Scientist: How does a binder cover a surface where greasy side chains on strands lie among charged residues and polar loops? That is the problem this site on mouse interleukin-1 alpha poses to a nanobody.

The target sequence: SAPYTYQSDLRYKLMKLVRQKFVMNDSLNQTIYQDVDKHYLSTTWLNDLQQEVKFDMYAYSSGGDDSKYPVTLKISDSQLFVSAQGEDQPVLLKELPETPKLITGSETDLIFFWKSINSKNYFTSAAYPELFIATKEQSRVHLARGLPSMTDFQIS

The starting binder: QLQLVESGGGLVQAGGSMRLSCAASGTLFINFMGWHRQAPGKQRELVAKIIEDYAIYDDSVKGRFTISRDNTKNTVYLQMNSLKVEDTAVYYCAATVGPTDDRNYWGQGTQVTVSS

Co-folded model of the target and the binder:
């Protein structure tokens, strides 16, 4: 039979860099820095002298679902992109040769849906619906549904 | 209940300008807002959307249309300049709410007619 298109078959086309060199701070007053294992991100208290990472956010368009704001998150001045790995799994920093112009299929681990409500920012995973980029006290950044992990960020 | 009310449509000559407004009420949890349009015989298509002050535009309107948002009033605007006959459509305001609800909520639409 002829194939048909699922909503999960959407193609994400690069539109523009929408935010550059911003810091993400969680609601526990922690900031994000690159872990000693450079493939992961960790959190620490804002009052520490750790060097926080800065992110660039690229907006993407999906041809069939305009109810979302798809983005990728990259560490500034690098080619390291945040990649969703699954529930309660740390996000992975994937090195890519360039900012992807087209994301489809198995590459949707790079797509997050940005939401901003009353100055709180949330990032849900396209690859793992209902899961958010999340943090716990001084732990690796990971995916979670919500509490006990925090899912809201201030971006500055 | 979320309500979206569009205003500002009407008849305009090609090359002219028009500003659409959409006011949202009934919830405090509005995520982003946008404008879509539906021309006769065509499917509804995205025109522009905005989260905070970050806007994305369909290629057909870049440089001519500007979306802006007043978050204190939960109101979104679409300034349309250099209008073309091809811009003739019903324009719908859209909003999404909450961190977990991925549905668009729609207004009733306002007609924009561009005459040559």
């Amino acid at each position: 039979s002829a194939p048909y298109t699922y909503q999960s078959d959407l193609r994400y086309k690069l539109m523009k860099l929408v935010r550059q060199k911003f810091v993400m701070n969680d609601s526990l007053n922690q900031t994000i820095y690159q872990d000693v294992d450079k493939h992961y991100l960790s959190t620490t208290w804002l009052n520490d002298l750790q060097q926080e990472v800065k992110f660039d956010m690229y907006a993407y368009s999906s041809g069939g679902d305009d109810s979302k704001y798809p983005v990728t998150l990259k560490i500034s001045d690098s080619q390291l992109f945040v990649s969703a790995q699954g529930e309660d799994q740390p996000v992975l920093l994937k090195e890519l040769p360039e900012t992807p112009k087209l994301i489809t299929g198995s590459e949707t681990d790079l797509i997050f849906f940005w939401k901003s409500i009353n100055s709180k920012n949330y990032f849900t995973s396209a690859a793992y619906p209902e899961l958010f980029i999340a943090t716990k006290e001084q732990s690796r950044v990971h995916l979670a549904r919500g509490l006990p992990s925090m899912t809201d960020f201030q971006i500055s | 209940q979320l309500q979206l009310v569009e205003s500002g449509g009407g008849l305009v000559q090609a090359g002219g300008s028009m500003r659409l407004s959409c006011a949202a009420s009934g919830t405090l949890f509005i995520n982003f807002m946008g404008w879509h349009r539906q021309a006769p015989g065509k499917q509804r298509e995205l025109v522009a959307k905005i989260i905070e002050d970050y806007a994305i535009y369909d290629d057909s309107v870049k440089g001519r249309f500007t979306i802006s948002r007043d978050n204190t009033k939960n109101t979104v605007y679409l300034q349309m300049n250099s209008l073309k006959v091809e811009d003739t459509a019903v324009y719908y305001c859209a909003a999404t709410v909450g961190p977990t609800d991925d549905r668009n909520y729609w207004g009733q639409g306002t007609q924009v007619t561009v005459s040559s």

Colleague: It has to combine nonpolar packing with partners for the polar groups it buries. All structures and outcomes here are computed predictions, with no binding measured. Numbering runs sequentially along each chain, without an antibody scheme.

Scientist: Characterise the opening round: F to Y at position 29, K to Q at 49 and T to Y at 96.

Colleague: Very unfavourable: predicted binding suffers badly. Originally, binder F29 in CDR1 touches target I117, K49 in CDR2 hydrogen-bonds to the target's K68 backbone, and T96 in CDR3 meets target S67. The variant has no reliable pose, so contacts cannot assign blame. The starting design remains the parent sequence, the one we build on.

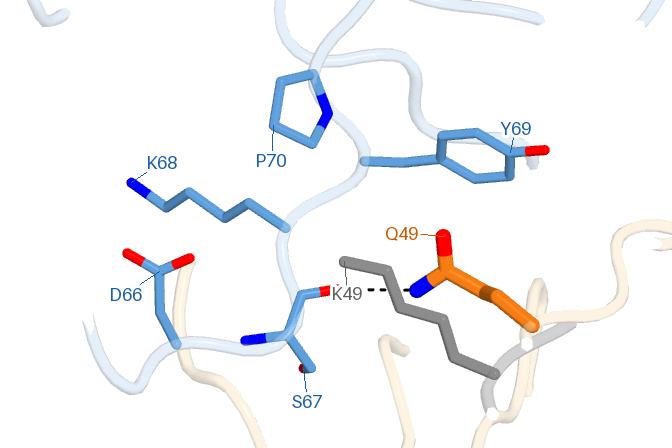
K to Q at position 49 beside target D66 to P70, with the old side chain gray, the new one orange and target residues blue. In every panel, a dashed line is a polar contact in that particular model; the text goes by what most predictions agree on, which may be fewer bonds.

Scientist: Do F to Y at position 29, Y to L at 54 and Y to W at 57 improve or spoil binding?

Colleague: They seem to do neither in the prediction, so the parent sequence stays. In CDR2, L54 still covers target V18, R19 and W114 but loses hydrogen bonds to target R19 and Y69. Binder Y29 keeps target I117, and binder W57 only grazes the surface. New framework contacts near the target's N-terminus complicate the comparison.

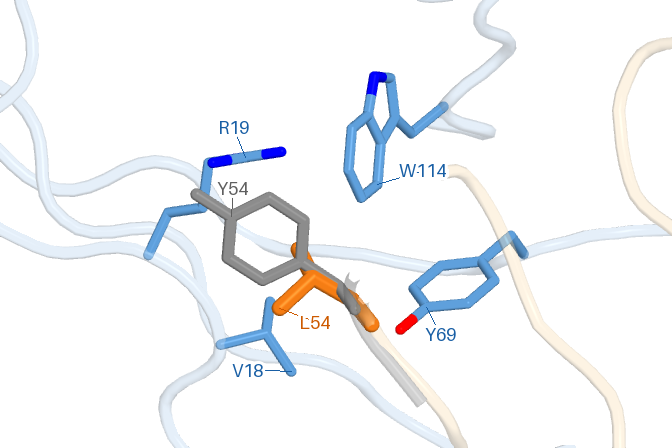
Y to L at position 54, with target V18, R19, Y69 and W114.

Scientist: Would F to S at position 29 with I to L at 56 hurt the binder's grip?

Colleague: No, the modelled grip improves slightly, and both mutations enter the parent sequence. Binder S29 trades packing against target I117 for a hydrogen bond to target N118, which binder L28 releases. In CDR2, L56 keeps target A59 and Y69 and adds K16, perhaps because leucine branches farther from the backbone. Either mutation could account for the gain.

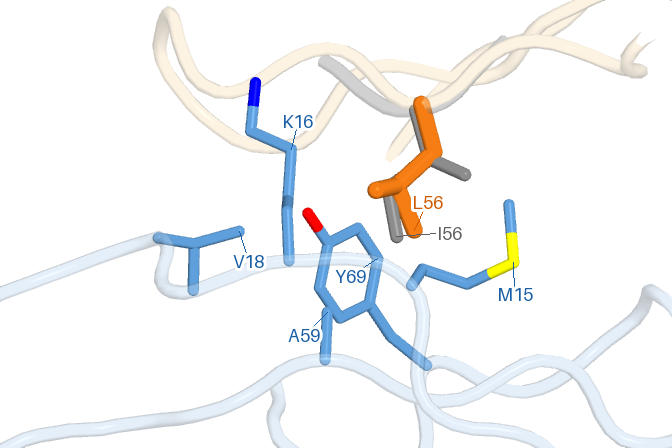
I to L at position 56, among target M15, K16, V18, A59 and Y69.

Scientist: What is the effect of Y to F at position 54, P to V at 99 and T to Y at 100?

Colleague: Favourable: predicted binding improves, and all three carry forward. Binder F54 keeps the tyrosine's contacts without its hydroxyl. In CDR3, V99 retains a backbone hydrogen bond to target K115 and packing against target I117 and Y122. Both it and binder Y100 now rest against target F132, so better coverage of that ring may contribute.

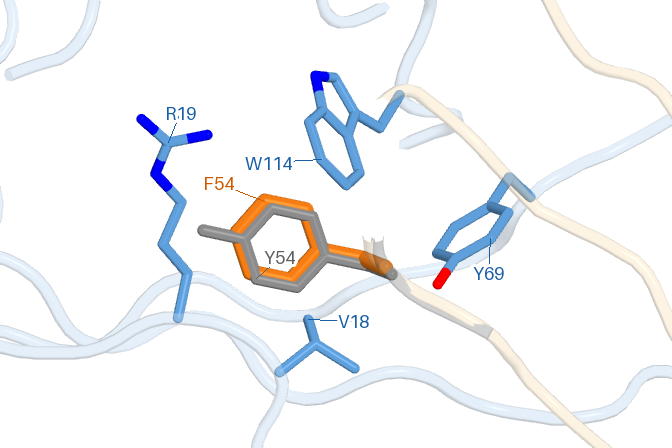
Y to F at position 54, facing target V18, R19, Y69 and W114.

Scientist: Tell me whether N to F at position 31 with L to E at 56 tends to improve or spoil binding.

Colleague: It is predicted to spoil it severely, and the pair is dropped. Binder F31 loses the asparagine's hydrogen bond to the target's S116 backbone. Binder E56 keeps target Y69 but leaves K16 and A59. Stranding a backbone polar group and placing a carboxylate in a largely nonpolar spot could both be costly.

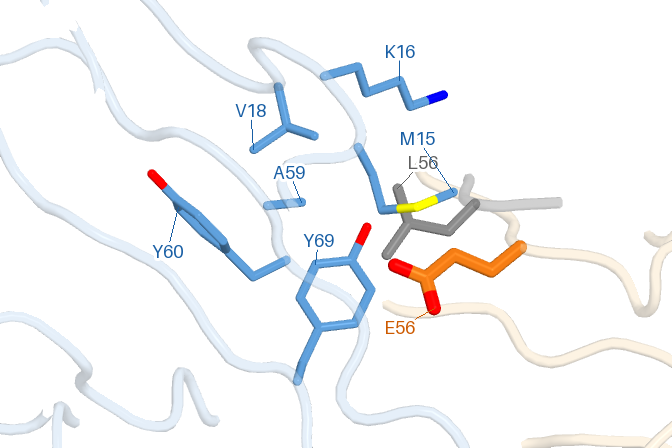
L to E at position 56, near target K16, A59 and Y69.

Scientist: Would F to Y at position 32, I to S at 51 and T to S at 96 weaken the grip?

Colleague: Yes, expected binding weakens greatly, so none is kept. Binder I51 in CDR2 nestles against target Y69, W114, K115 and S116, whereas serine scarcely reaches W114. Binder S96 loses target S67, and binder E52 loses its bonds to target R19 and S116. Binder Y32 gains hydrogen bonds to the target's S67 and K68 backbone, apparently too little compensation.

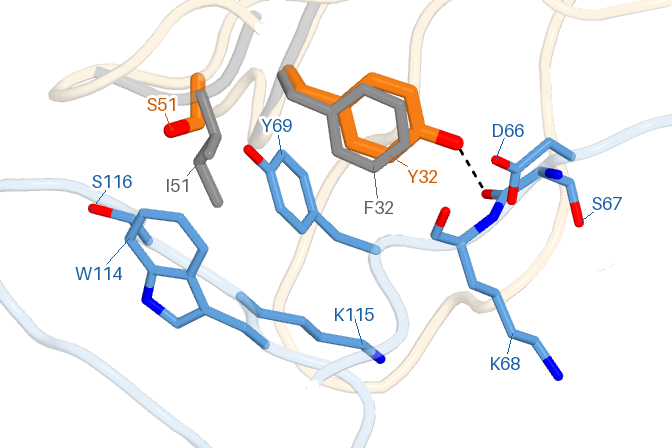
F to Y at position 32 and I to S at 51, with target D66 to Y69 and W114 to S116.

Scientist: Characterise L to W at position 56 together with Y to W at 100.

Colleague: Unfavourable: computed binding suffers, and the parent sequence stands. Binder W56 meets target M15 and S61 instead of K16, A59 and Y69, suggesting that the indole is too large for leucine's niche. Binder W100 still touches target F132, though its contribution is not isolated.

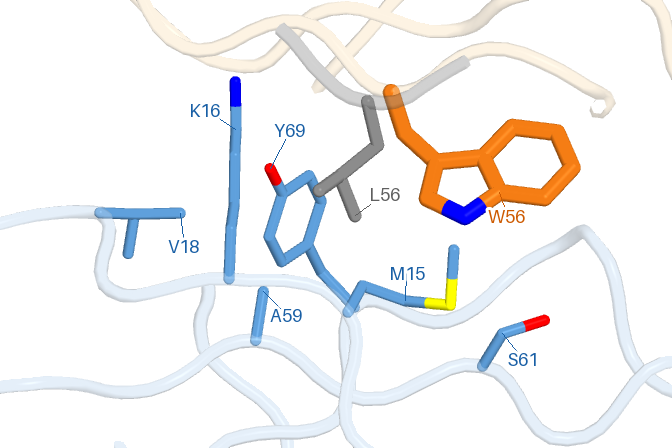
L to W at position 56, with target M15, K16, A59, S61 and Y69.

Scientist: Does E to Y at position 52 with V to L at 99 help or spoil binding?

Colleague: Seemingly neither, by the prediction, and the pair is not adopted. Binder Y52 gives up a salt bridge to target R19 and a hydrogen bond to target S116. Binder L99 keeps valine's contacts and adds packing against target K115. The polar bonds may be worth little, or the mutations may offset each other.

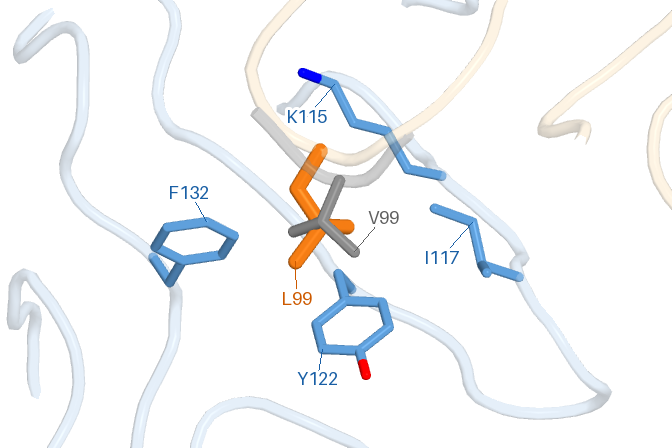
V to L at position 99, beside target K115, I117, Y122 and F132.

Scientist: Would E to L at position 52 with Y to W at 100 loosen the hold?

Colleague: No, binding is expected to hold steady, leaving the parent sequence unchanged. Binder L52 replaces those same polar bonds with packing against target W114 and S116, and binder W100 stays on target F132. This suggests the salt bridge is dispensable, and hints that the earlier double-tryptophan loss comes from position 56.

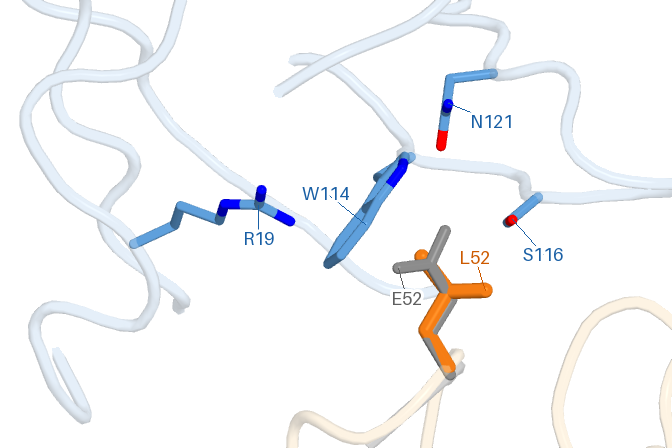
E to L at position 52, with target R19, W114, S116 and N121.

Scientist: How would you describe N to W at position 104 alone?

Colleague: Favourable: modelled binding improves, and W104 joins the parent sequence. The CDR3 asparagine only brushes target D66 and S67, while tryptophan lies against both and hydrogen-bonds to D66. Binder K49 also gains a bond to that aspartate's backbone. This single mutation earns the credit, probably because indole offers a polar loop both a broad face and an NH donor.

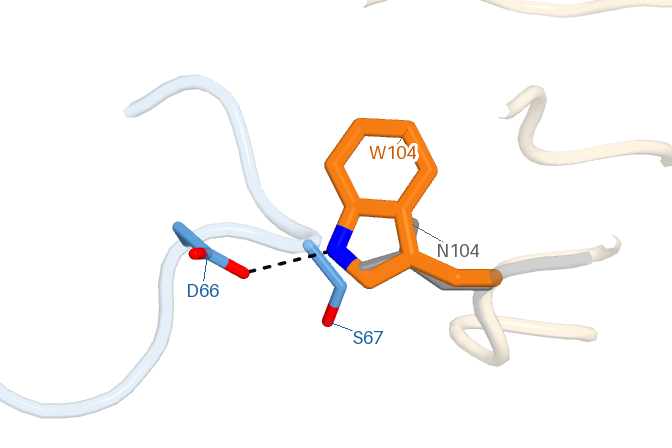
N to W at position 104, next to target D66 and S67.

Scientist: Do N to S at position 31 and F to Y at 54 tend to improve or spoil things?

Colleague: Neither, as far as the prediction shows, so they are left out. Binder S31 keeps the bond to the target's S116 backbone but sheds packing against target K115 and I117. Binder Y54 adds a hydrogen bond to target R19, and CDR3 rearranges its contacts, without evident net benefit.

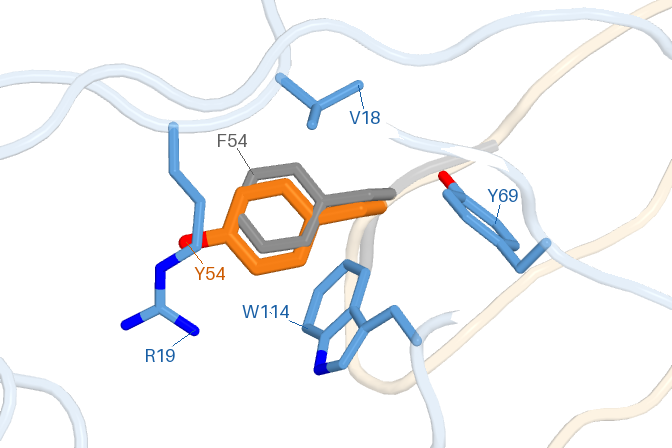
F to Y at position 54, against target V18, R19, Y69 and W114.

Scientist: Would K to A at position 49, G to V at 98 and V to Q at 99 hurt the grip?

Colleague: Yes, predicted binding weakens sharply, and all are discarded. No dependable pose emerges, so explanations are tentative. Alanine cannot supply binder K49's bonds to the target's D66 and K68 backbone, valine may restrict the binder's loop at 98, and glutamine brings polarity where binder V99 meets target I117, Y122 and F132.

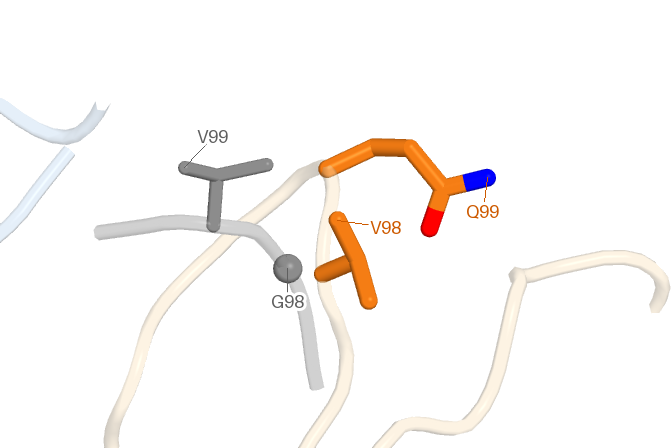
V to Q at position 99 and G to V at 98, with the old binder overlaid on the new pose and no target residue near enough to draw.

Scientist: Characterise N to S at position 31 paired with Y to M at 57.

Colleague: Unfavourable: computed binding suffers, so the parent sequence stays. Binder S31 still bonds to the target's S116 backbone and touches target I117, though no longer K115. Either residue at binder position 57 merely skims target M15. Since S31 also appears in a neutral round, these contacts do not readily explain the loss.

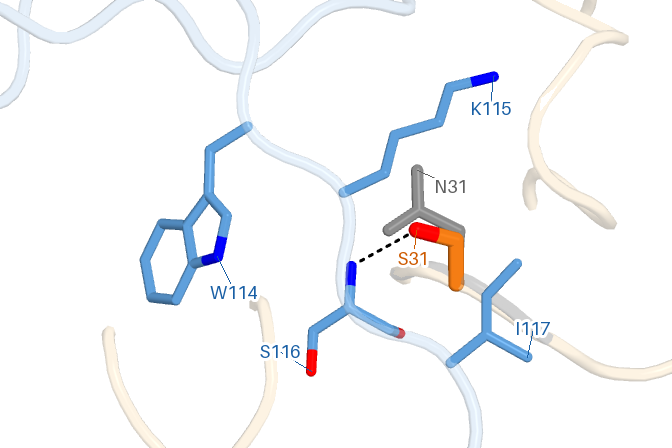
N to S at position 31, alongside target W114, K115, S116 and I117.

Scientist: Does V to Y at position 99 with W to N at 104 improve or spoil binding?

Colleague: It tends to spoil it in the model, and neither is retained. Binder Y99 loses target F132, while binder N104 touches target S67 but gives up D66. That fits tryptophan's earlier benefit, leaving the tyrosine's own effect uncertain.

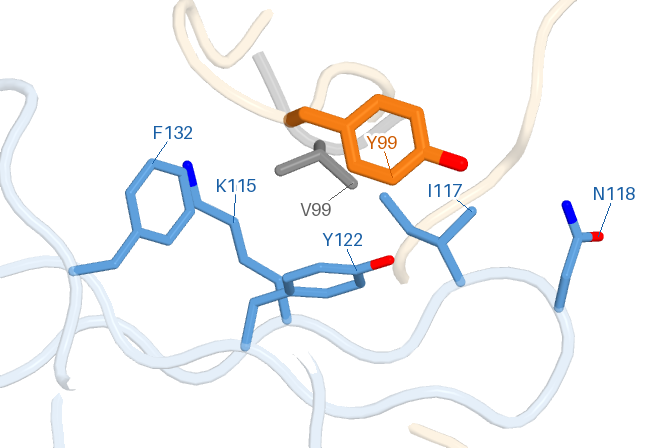
V to Y at position 99, among target K115, I117, N118, Y122 and F132.

Scientist: Would F to L at position 32 with T to V at 96 hurt the grip?

Colleague: No, it is predicted to improve, and both are kept. Binder L32 touches target S67 and K68 as phenylalanine does, while binder V96 settles against target S67, which threonine only grazes. Binder L28 regains its backbone bond to target N118, although binder I51 loses target K115 and binder V99 loses target I117. The aliphatic pair may fit the loop more snugly, but their effects cannot be separated.

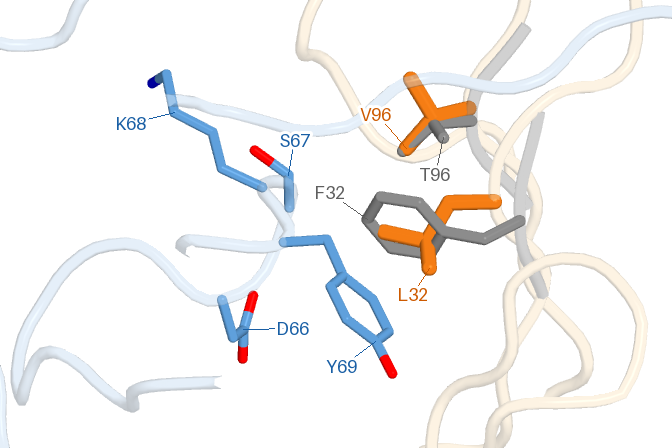
F to L at position 32 and T to V at 96, beside target D66 to Y69.

Scientist: Which design comes out best overall?

Colleague: That one, with a confidently modelled interface and far better predicted binding than the start. It carries the new residues S29, L32, F54, L56, V96, V99, Y100 and W104.

Its sequence: QLQLVESGGGLVQAGGSMRLSCAASGTLSINLMGWHRQAPGKQRELVAKIIEDFALYDDSVKGRFTISRDNTKNTVYLQMNSLKVEDTAVYYCAAVVGVYDDRWYWGQGTQVTVSS

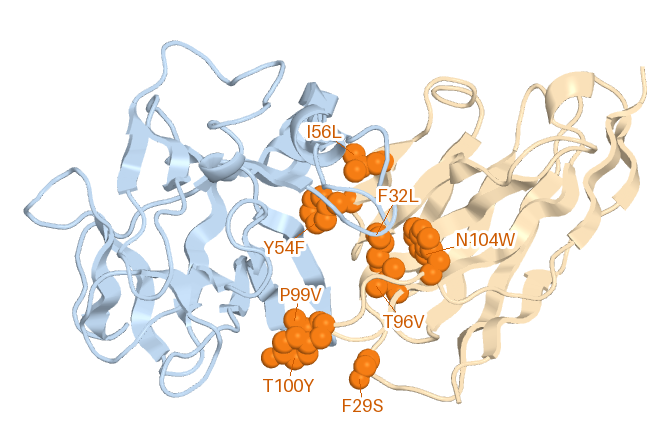
The whole final complex, with the target pale blue, the binder pale orange and side chains that differ from the start as orange spheres.

Scientist: What does this target want from a binder?

Colleague: Most clearly, the predictions favour tryptophan at binder position 104 against target D66 and S67. Around that loop they favour the binder's aliphatic pair L32 and V96, with K49 donating hydrogen bonds to the target backbone. On the strands, they favour hydrophobic coverage: binder I51 and F54 around target W114, binder L56 by target A59, and binder V99 and Y100 on target F132. Binder N31 bonds to the target's S116 backbone, and binder D102, never varied, pairs with target K115. Binder positions 52 and 54 appear tolerant of some variety.

The predictions disfavour binders carrying glutamate or tryptophan at 56, serine at 51, phenylalanine at 31, or glutamine or alanine at 49. Each warning comes from combined mutations, but together they suggest preserving backbone hydrogen bonds and matching hydrophobic side chains to the space available.